Side-chain recognition between a minibinder and a Pseudomonas HEPN domain-containing protein

The target is a HEPN domain-containing protein from Pseudomonas.

Target sequence: MQQLAHEERLSGQKIKKERLEELYILVCHWGNLFFSQYMSLNLVMEGHIDYNEYLDRTSTKDLGGFDFSRIEMIIDIYGAQLGPSYEKVMEAREAINEVNAAHKFAYKQGRPGDVYKRPAADAQMAFGEACDELKRVISEAARAA

Starting binder: MMTKEDLEQKIKLLLMYLNQFSGPISKKEKKELNKKAEKMSKEEAEKFLKKLEKEYEKIEKSN

Computed backbone of the complex, before any changes:
Amino acid sequence: MQQLAHEERLSGQKIKKERLEELYILVCHWGNLFFSQYMSLNLVMEGHIDYNEYLDRTSTKDLGGFDFSRIEMIIDIYGAQLGPSYEKVMEAREAINEVNAAHKFAYKQGRPGDVYKRPAADAQMAFGEACDELKRVISEAARAA
Amino acid sequence: MMTKEDLEQKIKLLLMYLNQFSGPISKKEKKELNKKAEKMSKEEAEKFLKKLEKEYEKIEKSN
């Protein structure tokens, strides 16, 4: 009984570490996909491309295929201490979505996007900072596993 | 017409992306380059921004 319990504990620690390392990679891929989208929208706000060209650029990327349920599953099972950091990333993403929605509404009315450049950049910086913090906490959890 | 402040903000965003994307620059390098950008003249920052934009375009095309 003690020998079997010890072996099960070591195997569980190895699995937890592997899932947290996978989570780190998933967060990196997720951040890249969203930053790419946001950088294309910044070009619309700057007047360098129109909204149709932005849509063409994002339609060639698999943004809809990203597996958010796997991120959440790993956090729910292995990373309860990661919940607050993950929530901050989701809140920062929502803040970006609010700026983007306001810009889209103004764009449909033929209004210039310049006024949205700074709020968008500020929200994008906050999102990047939240992602960095989540990756830091994941790294700490993986080392402790 | 971009101000120095606008140039610094765009540089910060591009450095954040370059740090996040496959790690072409480290977190330490990102911090150091941001500090350098604060001390640049407007003309130097414009040249640096163009260099970063070329790096970004290369990465976007390979994705």
């Amino acid at each position: 009984m003690q020998q079997l319990a010890h072996e099960e504990r070591l195997s569980g620690q190895k699995i937890k570490k592997e899932r947290l390392e996978e989570l780190y990679i998933l967060v990196c891929h997720w951040g890249n996909l969203f930053f790419s989208q946001y950088m294309s929208l910044n070009l619309v706000m700057e007047g360098h491309i129109d909204y149709n060209e932005y849509l063409d650029r994002t339609s060639t990327k698999d943004l809809g295929g990203f597996d958010f349920s796997r991120i959440e599953m790993i956090i729910d099972i292995y990373g309860a201490q990661l919940g607050p950091s993950y929530e901050k990333v989701m809140e920062a993403r929502e803040a970006i979505n609010e700026v983007n929605a306001a810009h889209k509404f103004a764009y449909k009315q033929g209004r210039p996007g310049d006024v949205y450049k700074r709020p968008a950049a500020d929200a994008q910086m906050a999102f990047g900072e939240a992602c960095d913090e989540l990756k830091r906490v994941i790294s700490e959890a993986a080392r402790a596993a | 017409m971009m101000t120095k402040e606008d140039l610094e903000q765009k540089i910060k965003l591009l450095l954040m992306y370059l740090n996040q994307f496959s790690g072409p620059i480290s977190k330490k390098e990102k911090k150091e380059l941001n500090k350098k950008a604060e001390k640049m003249s407007k003309e130097e920052a414009e040249k640096f921004l163009k260099k970063l934009e070329k790096e970004y375009e290369k990465i976007e095309k390979s994705n």

All structures here are computed rather than measured, as is every verdict on whether a mutant strengthens binding, weakens it or leaves it alone.

1. L13Y, in the binder's first helix, gives a predicted loss against the starting design, which remains the baseline. The leucine lies against target A121, Q124 and M125, a largely nonpolar patch suited to an aliphatic side chain. The mutant cannot be placed reliably on the target, so its contacts are unknown, but the larger, rigid tyrosine ring may not fit there.

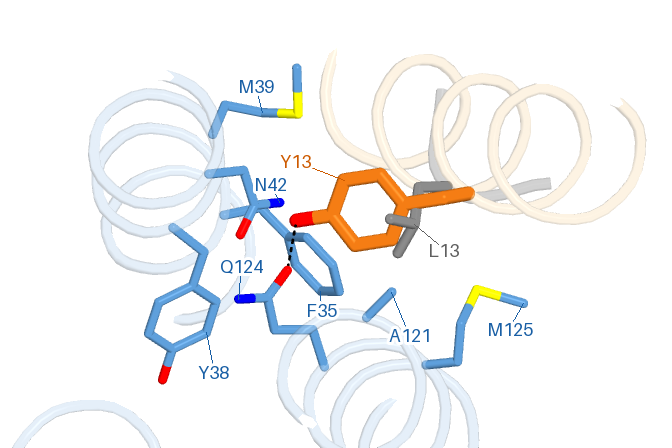
Binder substitution L13Y, with the old side chain in gray, the new one in orange and target residues, including A121, Q124 and M125, in blue. Each close-up shows one of several predicted models, with close polar atoms joined by dashes; the discussion ignores those that don't recur across predictions.

2. K12W, one residue earlier, brings a predicted loss and is dropped. The lysine rests on target M125, probably through the hydrocarbon part of its side chain. With tryptophan there is no dependable model of the complex, and it is only an inference that a bulky indole adapts less well than a flexible lysine.

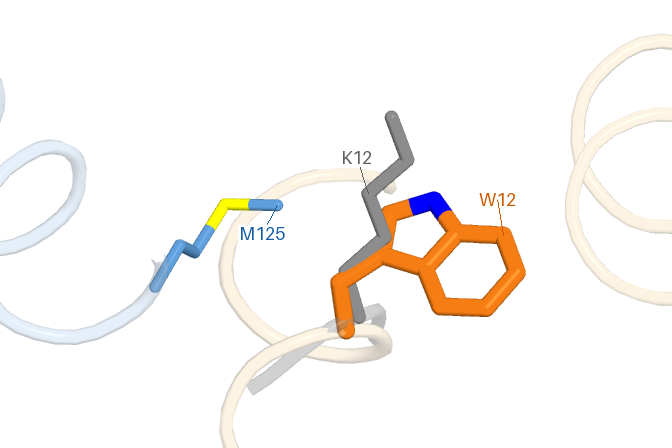
Binder substitution K12W beside target M125.

3. Q9M/Y17A/F21M, all in the first helix, produces a predicted gain and becomes the baseline. Binder Q9 touches target A121 and hydrogen-bonds to D122, whereas M9 gives up that bond and lies against target R118 and A121. Binder A17 keeps the tyrosine's contact with target F35 and adds M39. Binder M21 extends the phenylalanine's contact with target N32 to F35 and S36, and the unchanged binder M16 now reaches target E129. A small residue and a flexible one in place of two rings may let the helix settle closer, although no single substitution can be credited.

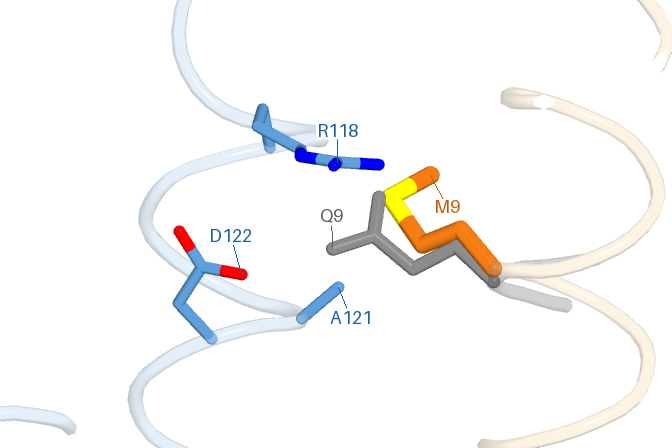
Binder substitution Q9M with target R118, A121 and D122.

4. L13A/Y56M/E57R causes a large predicted loss, and the baseline stands. Beforehand, binder L13 touches target M39, A121 and M125. In the binder's third helix, Y56 also meets target M39, while E57 has no lasting partner. The mutant's placement is too uncertain to interpret. Altering both neighbours of target M39 may weaken the nonpolar packing, but the three effects cannot be separated.

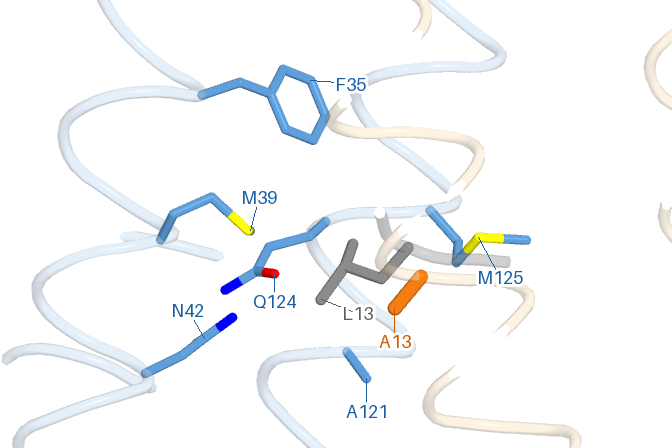
Binder substitution L13A among target residues including M39, A121 and M125.

5. A predicted loss follows from E5S/L13M/M16R, and these first-helix substitutions are discarded. Binder S5 makes a hydrogen bond to target R118 where E5 makes a salt bridge. Binder M13 keeps target A121 and M125 but exchanges M39 for F35 and Q124. Binder R16 retains much of the methionine's packing, bonds to the backbone of target G128 and pairs with target D132, yet it also approaches the positive target K135. Meanwhile binder Q20 loses its own hydrogen bonds to G128 and D132 and turns to target N32. The arginine may thus displace a useful neighbour while adding repulsion, though it is not tested alone.

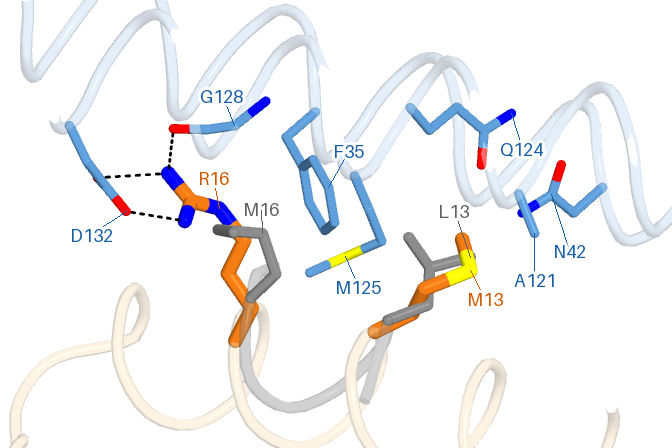
Binder substitutions M16R and L13M with target residues including F35, M125, G128 and D132.

6. E60K, in the third helix, leaves predicted binding essentially unchanged and is not adopted. The charge reversal removes a salt bridge to target K61 but preserves a hydrogen bond to target S36. Contacts shift elsewhere, with binder D6 pairing with target R118 and binder M16 losing some packing. Either the bridge to K61 is worth little or these changes offset one another.

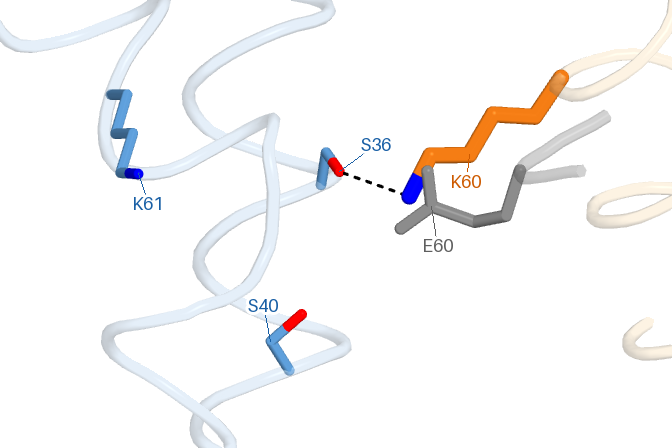
Binder substitution E60K near target S36, S40 and K61.

7. N19R, in the first helix, yields a predicted gain and is carried forward. The asparagine only grazes target D132, whereas the longer, positive arginine forms a salt bridge with it. Binder K30 gives up its own bridge to that aspartate, binder E5 loses its bridge to target R118, and binder K12 leaves target M125. The new ion pair is a possible contributor, but with these accompanying losses the contacts do not settle the cause.

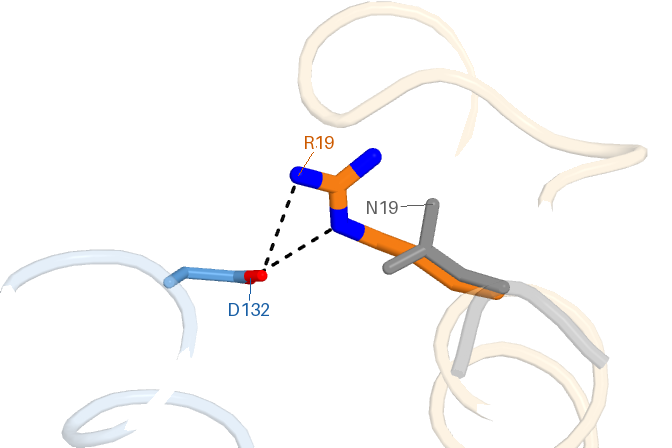
Binder substitution N19R beside target D132.

8. R19S is predicted to be neutral, so the baseline keeps its arginine. Serine makes no persistent contact, but binder K30 resumes its salt bridge to target D132, and binder K27 also moves against it. A bridge from position 19 therefore appears dispensable when other residues can attend to the aspartate. The preceding gain may owe something to removing asparagine.

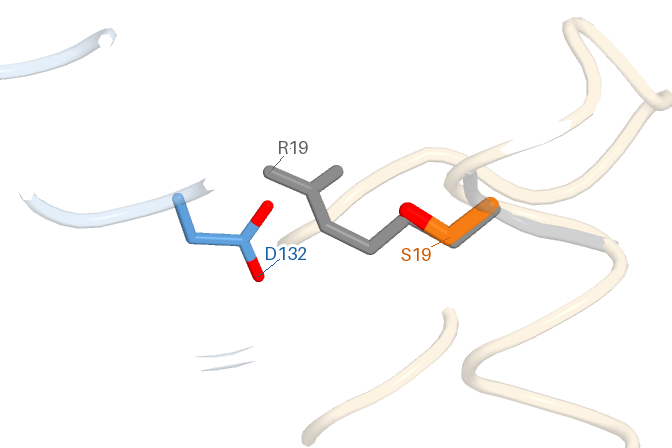
Binder substitution R19S beside target D132.

9. With E5I, early in the first helix, there is a large predicted loss, and the glutamate stays. Both side chains merely brush target R118, so direct contacts do not explain the result. A branched hydrophobic residue may be poorly suited to a position beside a charged group at the edge of the interface.

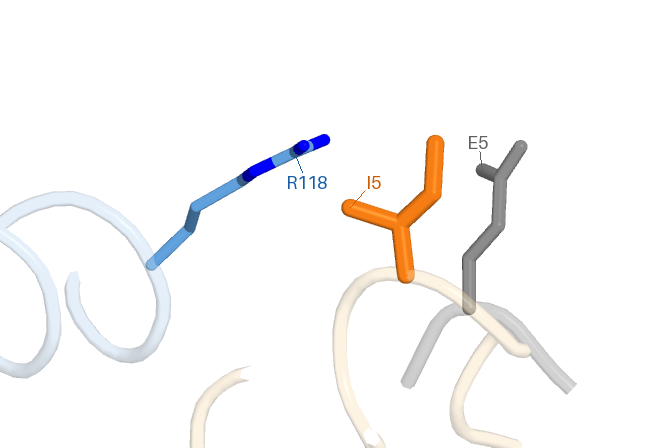
Binder substitution E5I near target R118.

10. P24L delivers a predicted gain and enters the baseline. The position lies in the loop after the binder's first helix, and neither residue keeps contact with the target. The effect is presumably indirect: proline restricts the backbone, and replacing it might let the neighbouring helices sit more favorably.

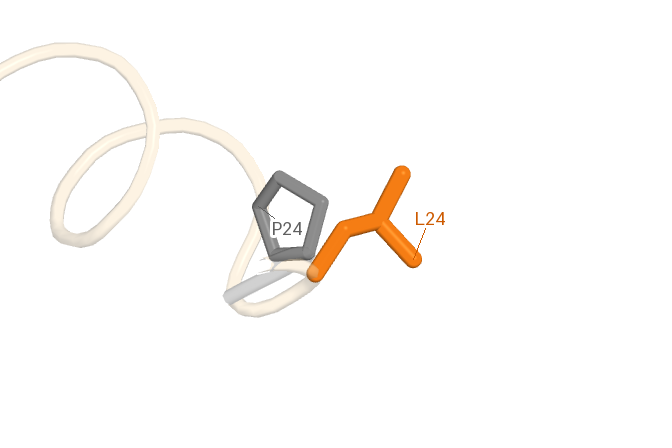
Binder substitution P24L, with no target residue close enough to be drawn.

11. K10Q/Q20R/K30L incurs a large predicted loss and is set aside. At binder position 10, a salt bridge to target E46 becomes a hydrogen bond. Binder Q20 lies against target G31 and F35 and hydrogen-bonds to D132 and the G128 backbone. R20 keeps the F35 and G128 contacts and forms a salt bridge with D132, but brings its charge close to target K135. In the second helix, binder L30 loses the lysine's marginal contact with D132. Weaker pairing at E46 and repulsion at K135 are both plausible causes, and neither is isolated.

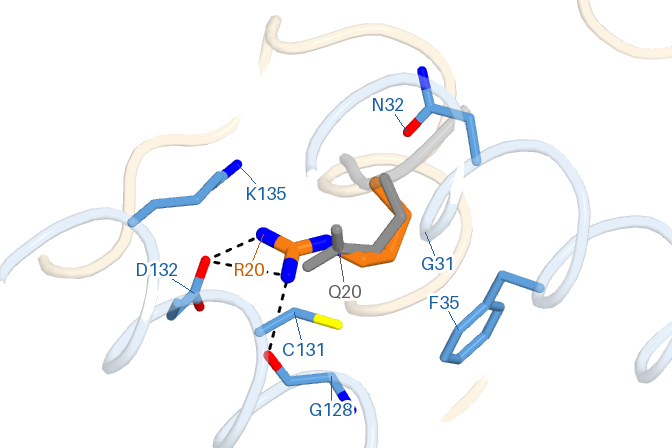
Binder substitution Q20R with target residues including F35, G128, D132 and K135.

12. D6E/L18I/K30R/E55I, spread over all three helices, registers a predicted gain and becomes the baseline. Binder K30 only skims target D132, whereas R30 forms a salt bridge with target E129. Binder E6 lacks the bridge that D6 makes to target R118, and binder positions 18 and 55 have no stable target contact before or after. Engaging a separate carboxylate from the one used by binder R19 may help, but so may changes within the binder's own fold.

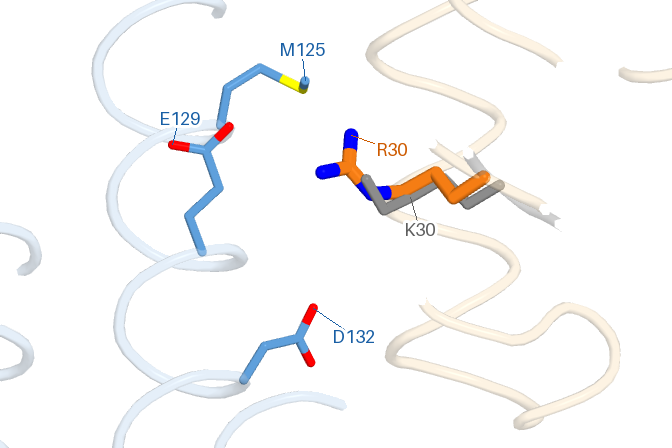
Binder substitution K30R with target M125, E129 and D132.

13. L13T makes no appreciable predicted difference, and leucine is retained. Threonine keeps the contact with target M39 but no longer reaches A121 or M125, while binder Q20 gains a hydrogen bond to target K135. Set beside the tyrosine result, this suggests that position 13 tolerates a smaller residue better than a bulky ring. It also cautions against blaming alanine alone for the loss in mutant 4.

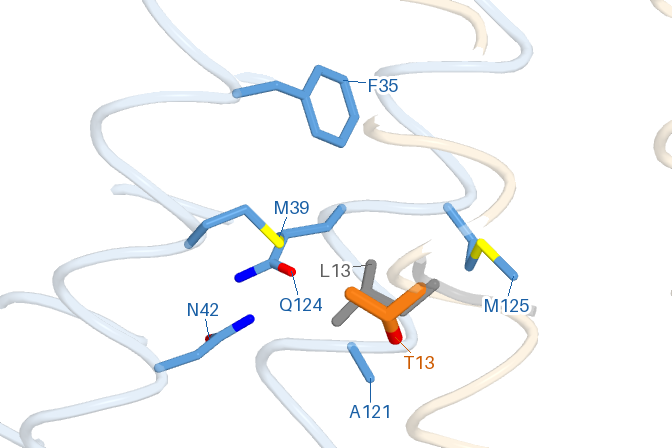
Binder substitution L13T among target residues including M39, A121 and M125.

14. For E60V, predicted binding stays about level, and the baseline is unaltered. The glutamate by now makes only glancing contact with target S36, and valine has no regular partner. Binder Q20 gains a hydrogen bond to target K135 and loses packing against G128. Together with E60K, this implies that position 60 contributes little.

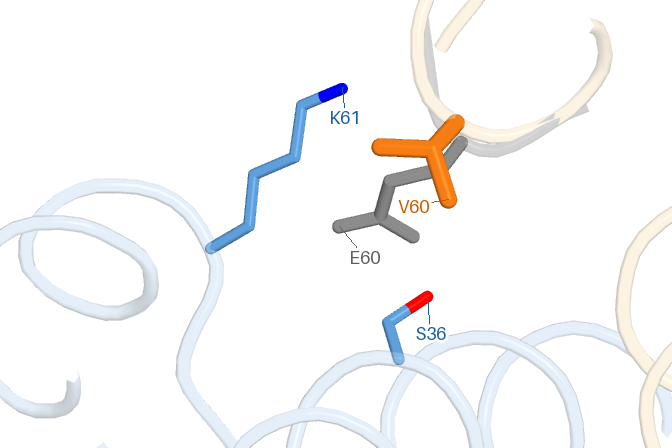
Binder substitution E60V near target S36 and K61.

15. E5Q shows neither a predicted gain nor a loss and is not kept. In this baseline binder E5 forms a salt bridge with target R118, while glutamine holds no contact. The charge thus seems unnecessary. The contrast with isoleucine may instead reflect a preference for a polar residue that sits comfortably in a helix.

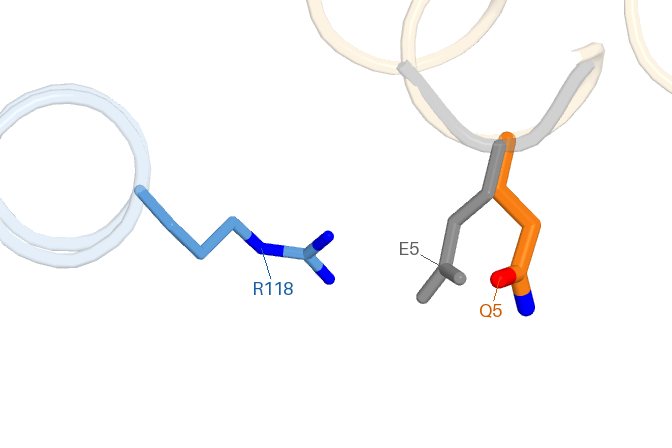
Binder substitution E5Q near target R118.

16. E6D/M9Q/A17Y/M21F, which restores four starting residues in the first helix, results in a large predicted loss and is rejected. Binder position 6 remains without a partner, and binder Q9 touches target R118 and A121 as methionine does. Binder Y17 keeps target F35 but trades M39 for S36. Binder F21 still meets target N32, but loses the backbone hydrogen bond to it and the packing against F35 and S36. Binder Q20 also loses packing against target G128, and binder N63 its hydrogen bond to target N32. As in mutant 3, the rings seem to hinder a close fit, though the evidence applies to the group.

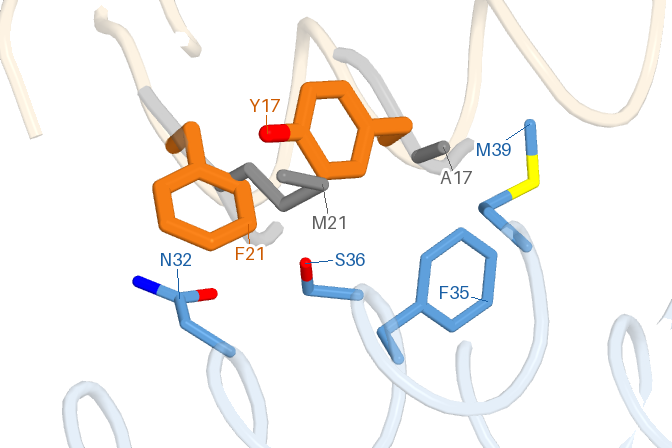
Binder substitutions M21F and A17Y with target N32, F35, S36 and M39.

The best design is mutant 12, which carries D6E/Q9M/Y17A/L18I/N19R/F21M/P24L/K30R/E55I. It shows a large predicted gain over the start, and its interface is modelled with confidence.

Final binder: MMTKEELEMKIKLLLMAIRQMSGLISKKERKELNKKAEKMSKEEAEKFLKKLEKIYEKIEKSN

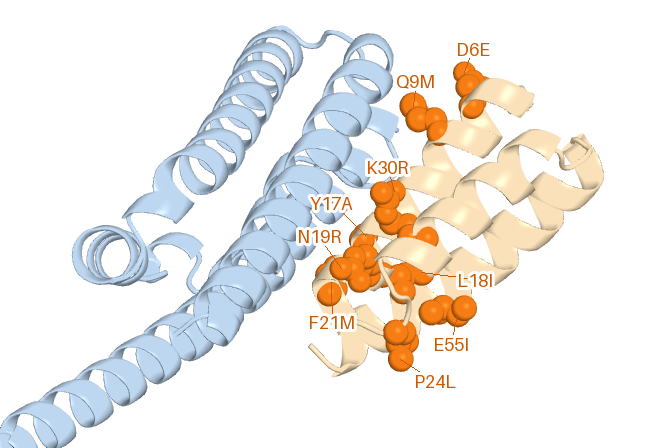
The whole final complex, with the target in pale blue, the binder in pale orange and side chains that differ from the start as orange spheres.

The predictions favor a binder whose first helix lays small or flexible nonpolar side chains across target F35, M39, A121 and M125. Binder M9, L13, L14, M16, A17 and M21 form this face, supported by Y56 from the third helix. M9, A17 and M21 are favored as a set, and position 13 also accepts threonine. Around this face, the preferred model pairs binder K10 with target E46, binder R30 with target E129 and binder R19 with target D132, although serine serves about as well at 19. Neutral binder Q20 hydrogen-bonds to target D132 and the G128 backbone. Binder position 5 does well with glutamate or glutamine, loop position 24 prefers leucine to proline, and position 60 is permissive.

The predictions disfavor tyrosine at binder position 13, tryptophan at 12 and isoleucine at 5. On the less direct evidence of combined substitutions, they also argue against aromatic rings at 17 and 21, and against arginine at 16 or 20, where reaching target D132 brings a positive charge close to target K135.